Scientist: The target is a DUF6262 family protein from Lachnospiraceae, possibly just one domain of it: MMSKNISGLIKRNADLSAEKELNVKKALEKLKKSKKAFSVSEVCREAGVSRQYLHKHPDLLELVYKVSNTSSRSGKRNKDSMETHISILKATIREKDREIERLKRQHESNESYKEKYELAQAKIKELEMQLEEAYSLNLPTSL

The starting binder is a nanobody, numbered sequentially along its chain: QVQLQESGGGLVQPGGSLRLSCAASGTIIEIYNFGWYRQAPGKERELVASIRSNGKINYAESVEGRFTISRDNVKNTLYLQMNSLKPEDTAMYYCRDNDRNSWGQGTQVTVSS

Computed backbone of the complex, before any changes:
């Protein structure tokens, strides 16, 4: 009962999030066709989404910056937008670097556990052979 | 209206190469997610390669290393470079706007000796 209701809520939330992403893309398409400089705020207004939504979706925010940087020959907002984009990219690089270091440490730990696992498997096989030998010594050889 | 026009299919010998093109209008290759799909006779349509708006690419296991998806955002055109073609690659190939669920008409690729 509860799992059925949770499944329906998860699907509805996924559909709503997909709708917002599509609306951002449609806004980008419209603003790109105008060939005027536009900002993240204008994309949010056109798409009907909050700035917070875009910041929680970094791939979509990256698309917004990429399209806005290629859509205008006028540079009036490009300096501030570029500085913001650089700041976000620097933060993303720092996050990625931390994640890479975490994954490297986890990989090194997993390789140590792989060796321990192989040693444990060899010991299990040894004990299984000893157990089988013990059963052979204790079982009648005839039918 | 999204309109997708595939071209570049044909008959080729095993080991040969073809380059498929998908000219898009009513949509923008840079902004929306796109993919190449194929349907062999008697089989379901399957994903061959996809490219997301952020540039992330995925390939079906059966074509990885042989096929290359790419795009030209200026020409608004999607490409599929197919190398080392096998008879198993024989199919109708379709371009799709995956965000708007719009399909092209397809281009036939036939690999036979």
């Amino acid at each position: 009962m509860m799992s059925k209701n949770i499944s329906g809520l998860i699907k509805r939330n996924a559909d709503l999030s997909a709708e917002k992403e599509l609306n951002v893309k449609k806004a980008l398409e419209k603003l790109k066709k105008s060939k005027k400089a536009f900002s993240v705020s204008e994309v949010c207004r056109e798409a009907g989404v909050s700035r917070q939504y875009l910041h929680k979706h970094p791939d979509l925010l990256e698309l917004v910056y990429k399209v806005s940087n290629t859509s205008s020959r006028s540079g009036k907002r490009n300096k501030d937008s570029m500085e913001t984009h650089i700041s976000i990219l620097k933060a993303t690089i720092r996050e990625k670097d931390r994640e890479i270091e975490r994954l490297k440490r986890q990989h090194e730990s997993n390789e140590s556990y792989k060796e321990k696992y192989e040693l444990a498997q060899a010991k299990i096989k040894e004990l299984e052979m000893q157990l089988e030998e013990a059963y052979s010594l204790n079982l009648p050889t005839s039918l | 209206q999204v309109q997708l026009q595939e071209s570049g299919g044909g008959l080729v010998q095993p080991g040969g190469s073809l380059r498929l093109s998908c000219a898009a209008s009513g949509t923008i290759i840079e902004i929306y997610n796109f993919g190449w799909y194929r349907q062999a006779p008697g089989k379901e349509r399957e994903l061959v390669a996809s490219i997301r708006s952020n540039g992330k690419i995925n390939y079906a296991e059966s074509v990885e290393g042989r096929f290359t998806i790419s795009r030209d955002n200026v020409k608004n055109t999607l490409y599929l470079q197919m190398n080392s073609l096998k008879p198993e690659d024989t199919a109708m190939y379709y371009c799709r706007d995956n965000d708007r669920n719009s399909w092209g008409q397809g281009t036939q690729v036939t690999v036979s000796s």

Colleague: All structures and shifts in binding discussed here are computed predictions, with no measurement to confirm them.

Scientist: The first round is D99V, in the binder's CDR3, where the aspartate forms a salt bridge with the target's K25. What happens?

Colleague: It is predicted to impair binding severely, and no reliable bound arrangement emerges. Valine cannot pair with a lysine's charge, so that salt bridge is probably an anchor.

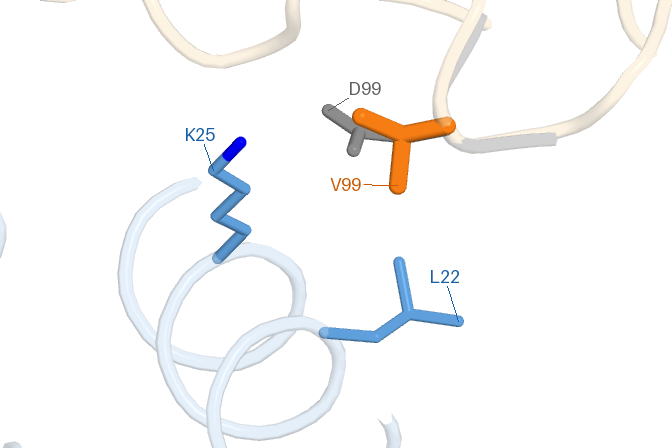
D99V overlaid on the parent's pose near target L22 and K25, with the old side chain gray, the new one orange and target residues blue. Each close-up shows one of several predicted models, with close polar atoms joined by dashes; the text follows the consensus of the predictions, so the two can differ.

Scientist: Next come Y32R in CDR1 and S53G in CDR2. Y32 lies against target K25 and E29 and hydrogen-bonds to E29, while S53 rests on target L63.

Colleague: The pair ranks far lower, with no dependable pose. Arginine could suit E29, but it may be repelled by K25, and it gives up the ring. With two changes together, neither can take the blame alone.

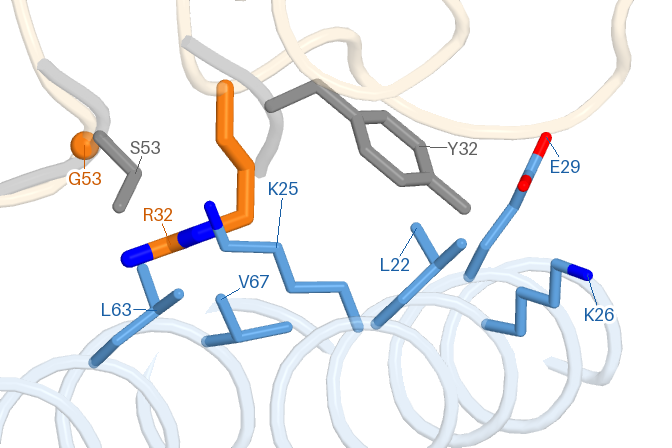
Y32R and S53G overlaid on the parent's pose, with target L22, K25, K26, E29, L63 and V67.

Scientist: What about I31L? That CDR1 isoleucine nestles among target K25, L28, E29 and V67.

Colleague: Predicted affinity falls. Leucine keeps L28 and E29 and reaches L63, but loses K25 and V67. The two side chains are equally large and similarly greasy, so the position of the branch seems to matter.

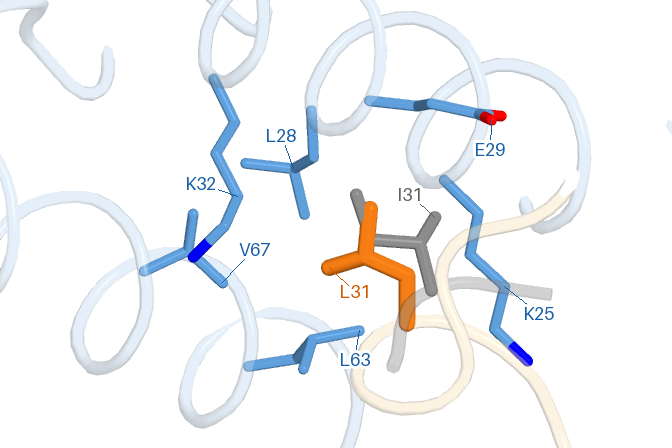
I31L among target K25, L28, E29, K32, L63 and V67.

Scientist: Suppose I31L, at that same spot, comes with R100W in CDR3, where the arginine makes a salt bridge to target E29?

Colleague: That design is predicted to bind far more weakly than the parent sequence, and its placement is uncertain. Leucine is already costly alone, and tryptophan may add to the cost through its bulk or the lost charge.

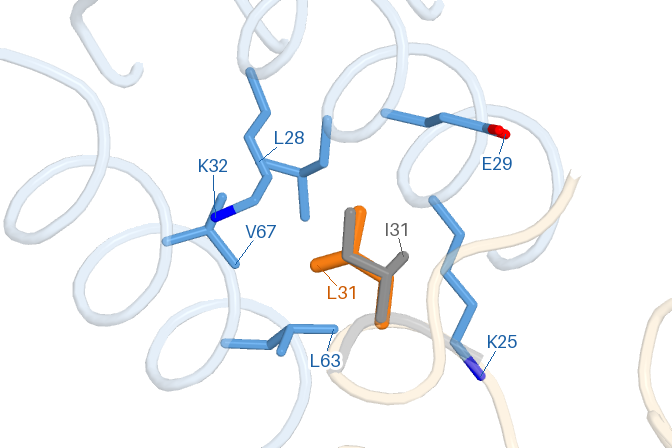
I31L overlaid on the parent's pose, with target K25, L28, E29, K32, L63 and V67.

Scientist: And I31L with S53D, replacing the serine that touches target L63?

Colleague: It ranks much lower, again without a trustworthy pose. A charged carboxylate beside a leucine is plausibly unwelcome, though the aspartate is seen only alongside I31L.

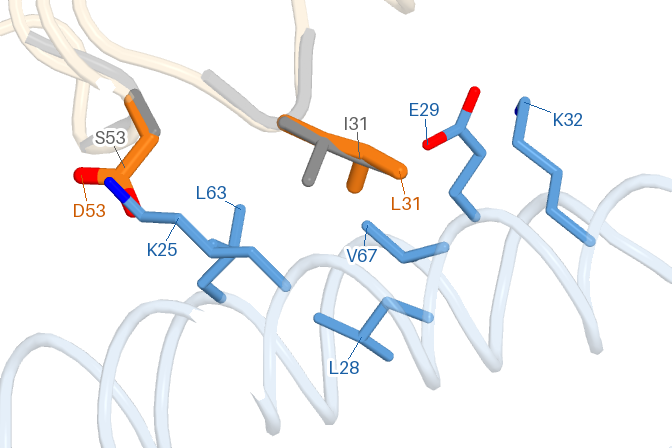
I31L and S53D overlaid on the parent's pose, with target K25, L28, E29, K32, L63 and V67.

Scientist: This round is Y32H by itself, at the tyrosine that contacts target K25 and E29.

Colleague: Predicted affinity falls sharply, and the binder finds no convincing placement. Histidine's ring is smaller and more polar, so it may cover the hydrocarbon stems of those target side chains poorly.

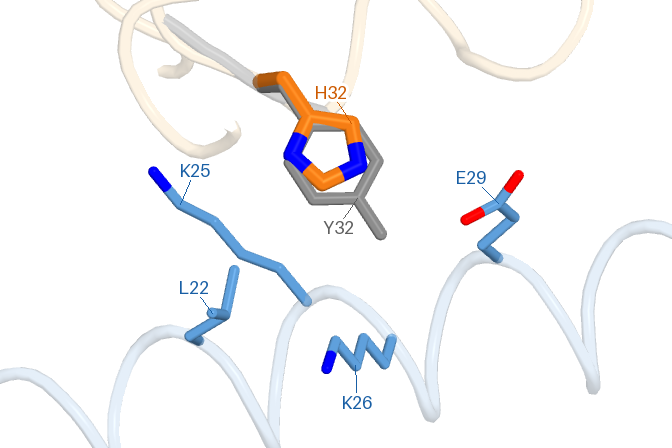
Y32H overlaid on the parent's pose, with target L22, K25, K26 and E29.

Scientist: How does N33L fare? The CDR1 asparagine hydrogen-bonds to target K25.

Colleague: It is predicted to impair binding greatly, leaving no reliable model of the complex. Leucine is close in size but cannot accept a hydrogen bond, which suggests the lysine's tip needs a polar partner here.

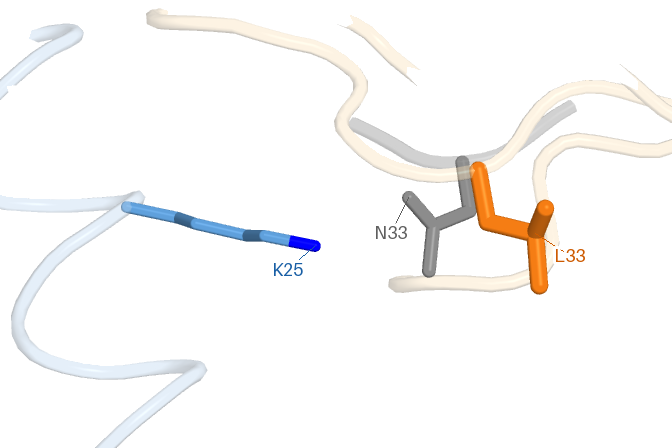
N33L overlaid on the parent's pose beside target K25.

Scientist: Now Y32L with N54E. The tyrosine sits on target K25 and E29, and N54, in CDR2, hydrogen-bonds to target D59.

Colleague: Together they rank far lower, with the pose unresolved. Leucine lacks a flat ring, and glutamate would bring a negative charge toward D59. Either or both could be responsible.

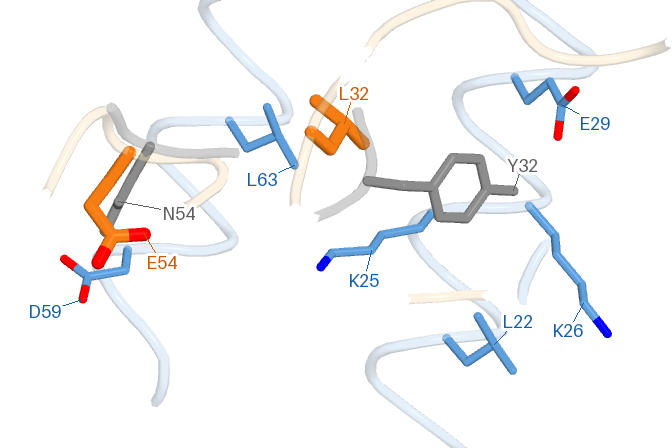
Y32L and N54E overlaid on the parent's pose, with target L22, K25, K26, E29, D59 and L63.

Scientist: What does Y32F do? It removes the hydroxyl from the residue that lies on target K25 and hydrogen-bonds to E29.

Colleague: It is predicted to improve binding, and it enters the parent sequence. The hydrogen bond goes, but F32 keeps its packing against K25 and E29 and adds target L22. Taken with the other substitutions here, that suggests the site values a large nonpolar ring more than a polar contact.

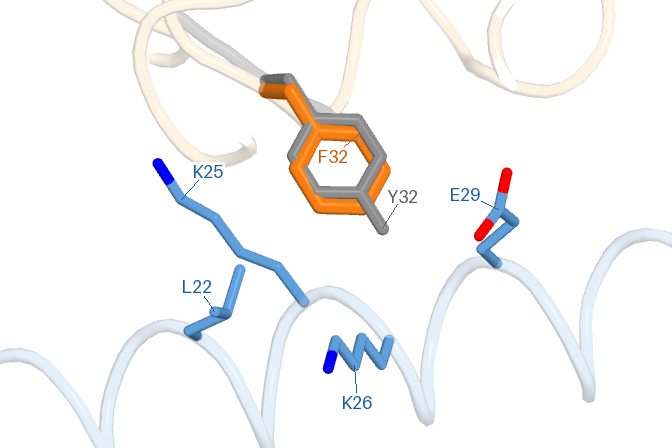
Y32F beside target L22, K25, K26 and E29.

Scientist: With F32 in place, the next change is I28H, at a CDR1 isoleucine that leans on target E29.

Colleague: The variant is predicted to bind much more weakly. H28 still touches E29 and even hydrogen-bonds to it, while the binder's I31 loses target V67. A shift in the loop might outweigh the new bond, though the contacts hardly account for so large a drop.

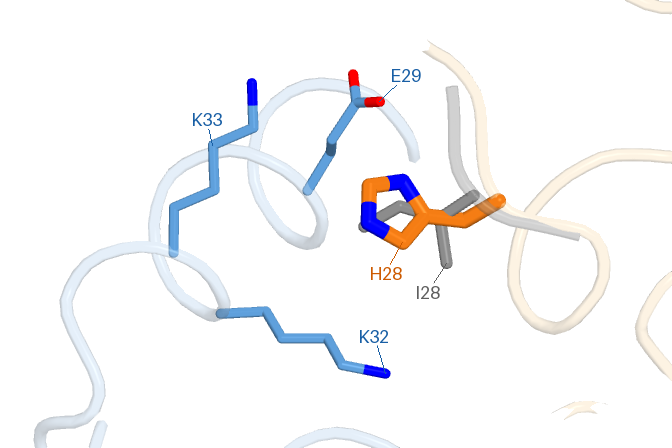
I28H near target E29, K32 and K33.

Scientist: And N33W, at the asparagine bonded to target K25?

Colleague: It ranks lower. Tryptophan only grazes K25, and the hydrogen bond is gone. As with leucine, the likely cost is leaving that lysine short of an acceptor.

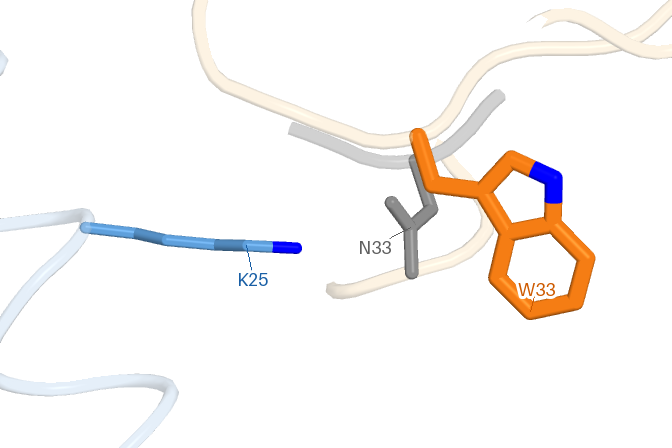
N33W beside target K25.

Scientist: Then I28D, again replacing the isoleucine against target E29.

Colleague: Predicted affinity rises, so D28 is carried forward. The aspartate leaves E29 and settles against target K32, forming a salt bridge. That charge pairing, which neither isoleucine nor histidine can offer, probably explains the gain.

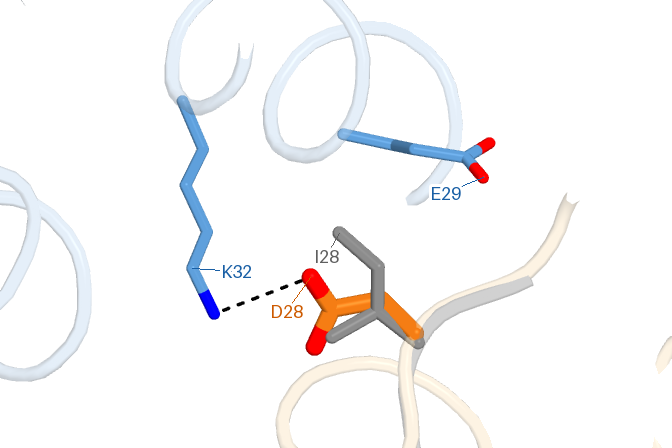
I28D with target E29 and K32.

Scientist: What about E30W? This CDR1 glutamate also has a salt bridge to target K32, and it touches K66 and V67.

Colleague: The change is predicted to impair binding. W30 spreads over target L63, K66, V67 and T70, but gives up the salt bridge. The binder's T27 and the backbone of D28 gain hydrogen bonds to target E29, and framework R71 is no longer close to the like-charged K66. However, D28's own charge now sits near E29, and I31 loses target L28. The broader contact apparently fails to repay those costs.

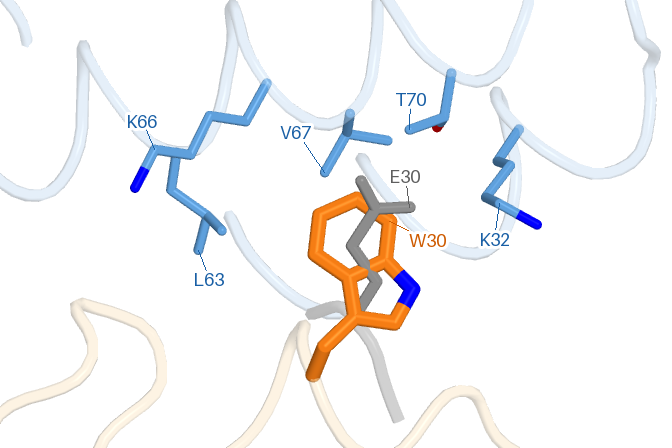
E30W with target K32, L63, K66, V67 and T70.

Scientist: Next is T27Y, at a CDR1 threonine that only brushes target E29.

Colleague: Predicted affinity falls a long way. Tyrosine likewise makes just a glancing contact with E29, so the contacts offer no explanation. An effect on the loop's shape is possible, but that is a guess.

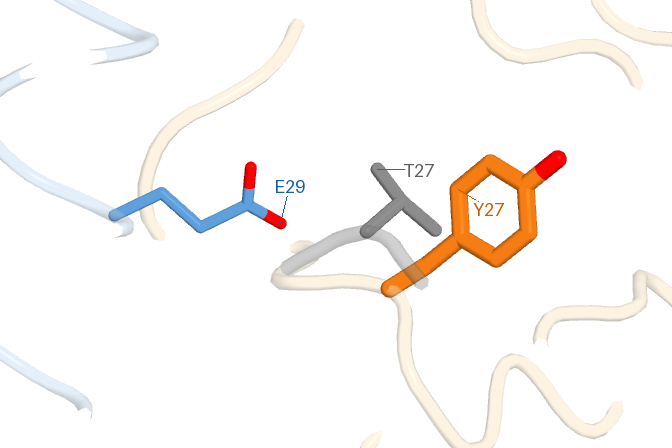
T27Y near target E29.

Scientist: How about S53G with N54S? S53 rests on target L63, and in the current parent sequence N54 scarcely reaches target D59.

Colleague: This design is predicted to bind more tightly, and both changes are kept. The backbone of G53 hydrogen-bonds to target K66, while S54 hydrogen-bonds to D59 and lies against E62. The binder's neighboring R52 also gains a salt bridge with D59. Smaller residues may let CDR2 settle closer to the helix, though the credit belongs to the pair. It also hints that arginine was the trouble when S53G came with Y32R.

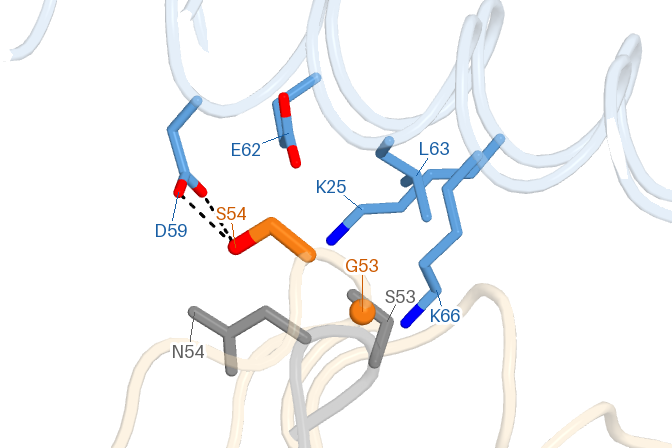
S53G and N54S with target K25, D59, E62, L63 and K66.

Scientist: What happens with R100Y, at the arginine paired with target E29?

Colleague: Predicted binding is essentially unchanged, and the parent sequence keeps arginine. Y100 trades the salt bridge for packing against target K26, and the two may roughly balance. So lost charge alone is a doubtful explanation for the earlier result with R100W and I31L.

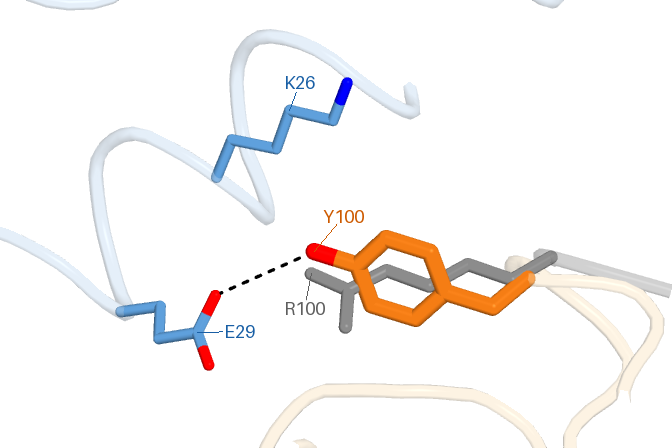
R100Y with target K26 and E29.

Scientist: And G53E, at the glycine whose backbone bonds to target K66?

Colleague: It ranks lower. E53 touches target K25 and L63 and forms a salt bridge with K25, but it also approaches the negative E21, and the bond to K66 disappears. The binder's R52 and S54 lose their bonds to D59, and E30 loses a hydrogen bond to target T70 while gaining contact with K66. The longer side chain seems to unseat CDR2, costing more than one salt bridge returns.

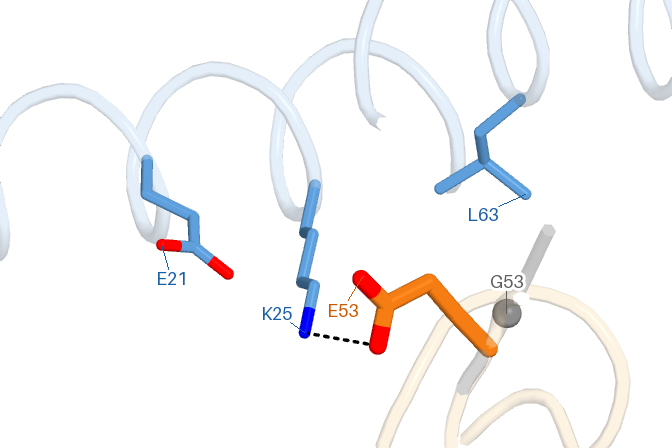
G53E with target E21, K25 and L63.

Scientist: Which design comes out best overall?

Colleague: The one carrying I28D, Y32F, S53G and N54S. It ranks far higher than the starting nanobody, with moderate confidence in its predicted interface.

Its sequence is: QVQLQESGGGLVQPGGSLRLSCAASGTDIEIFNFGWYRQAPGKERELVASIRGSGKINYAESVEGRFTISRDNVKNTLYLQMNSLKPEDTAMYYCRDNDRNSWGQGTQVTVSS

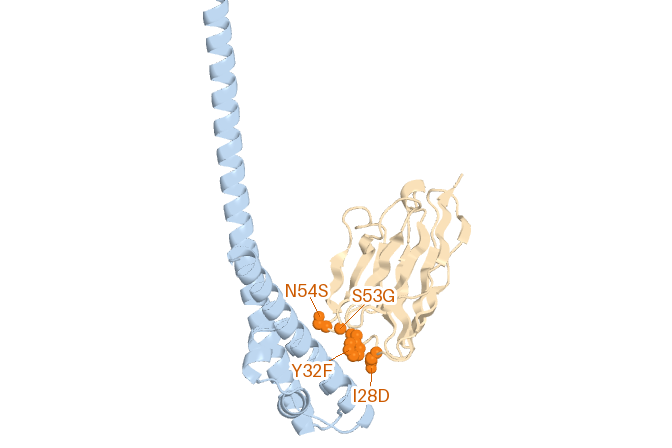
The whole final complex, with the target pale blue, the binder pale orange and the side chains that differ from the start as orange spheres.

Scientist: So what does this target want from a binder?

Colleague: The predictions favor a nonpolar center bordered by polar partners for the charges on the target's helices. In that center, the binder's I31 fits against target K25, L28 and E29, and F32 covers L22, K25 and E29. Isoleucine is preferred to leucine at 31, and phenylalanine to tyrosine or histidine at 32.

Around them, target K25 appears to need both the charge of the binder's D99 and the hydrogen bond from N33. Target K32 is well served by acidic residues at binder positions 28 and 30. In CDR2, the small G53 and S54 are favored together, with the backbone reaching target K66, and R52 and S54 engaging D59. Position 100 is more forgiving, taking arginine or tyrosine about equally.

The predictions argue against hydrophobic replacements at binder positions 30, 33 and 99, tyrosine at 27, histidine at 28 and an acidic side chain at 53. They also caution against gaining one new bond at the expense of the contacts its neighbors already make.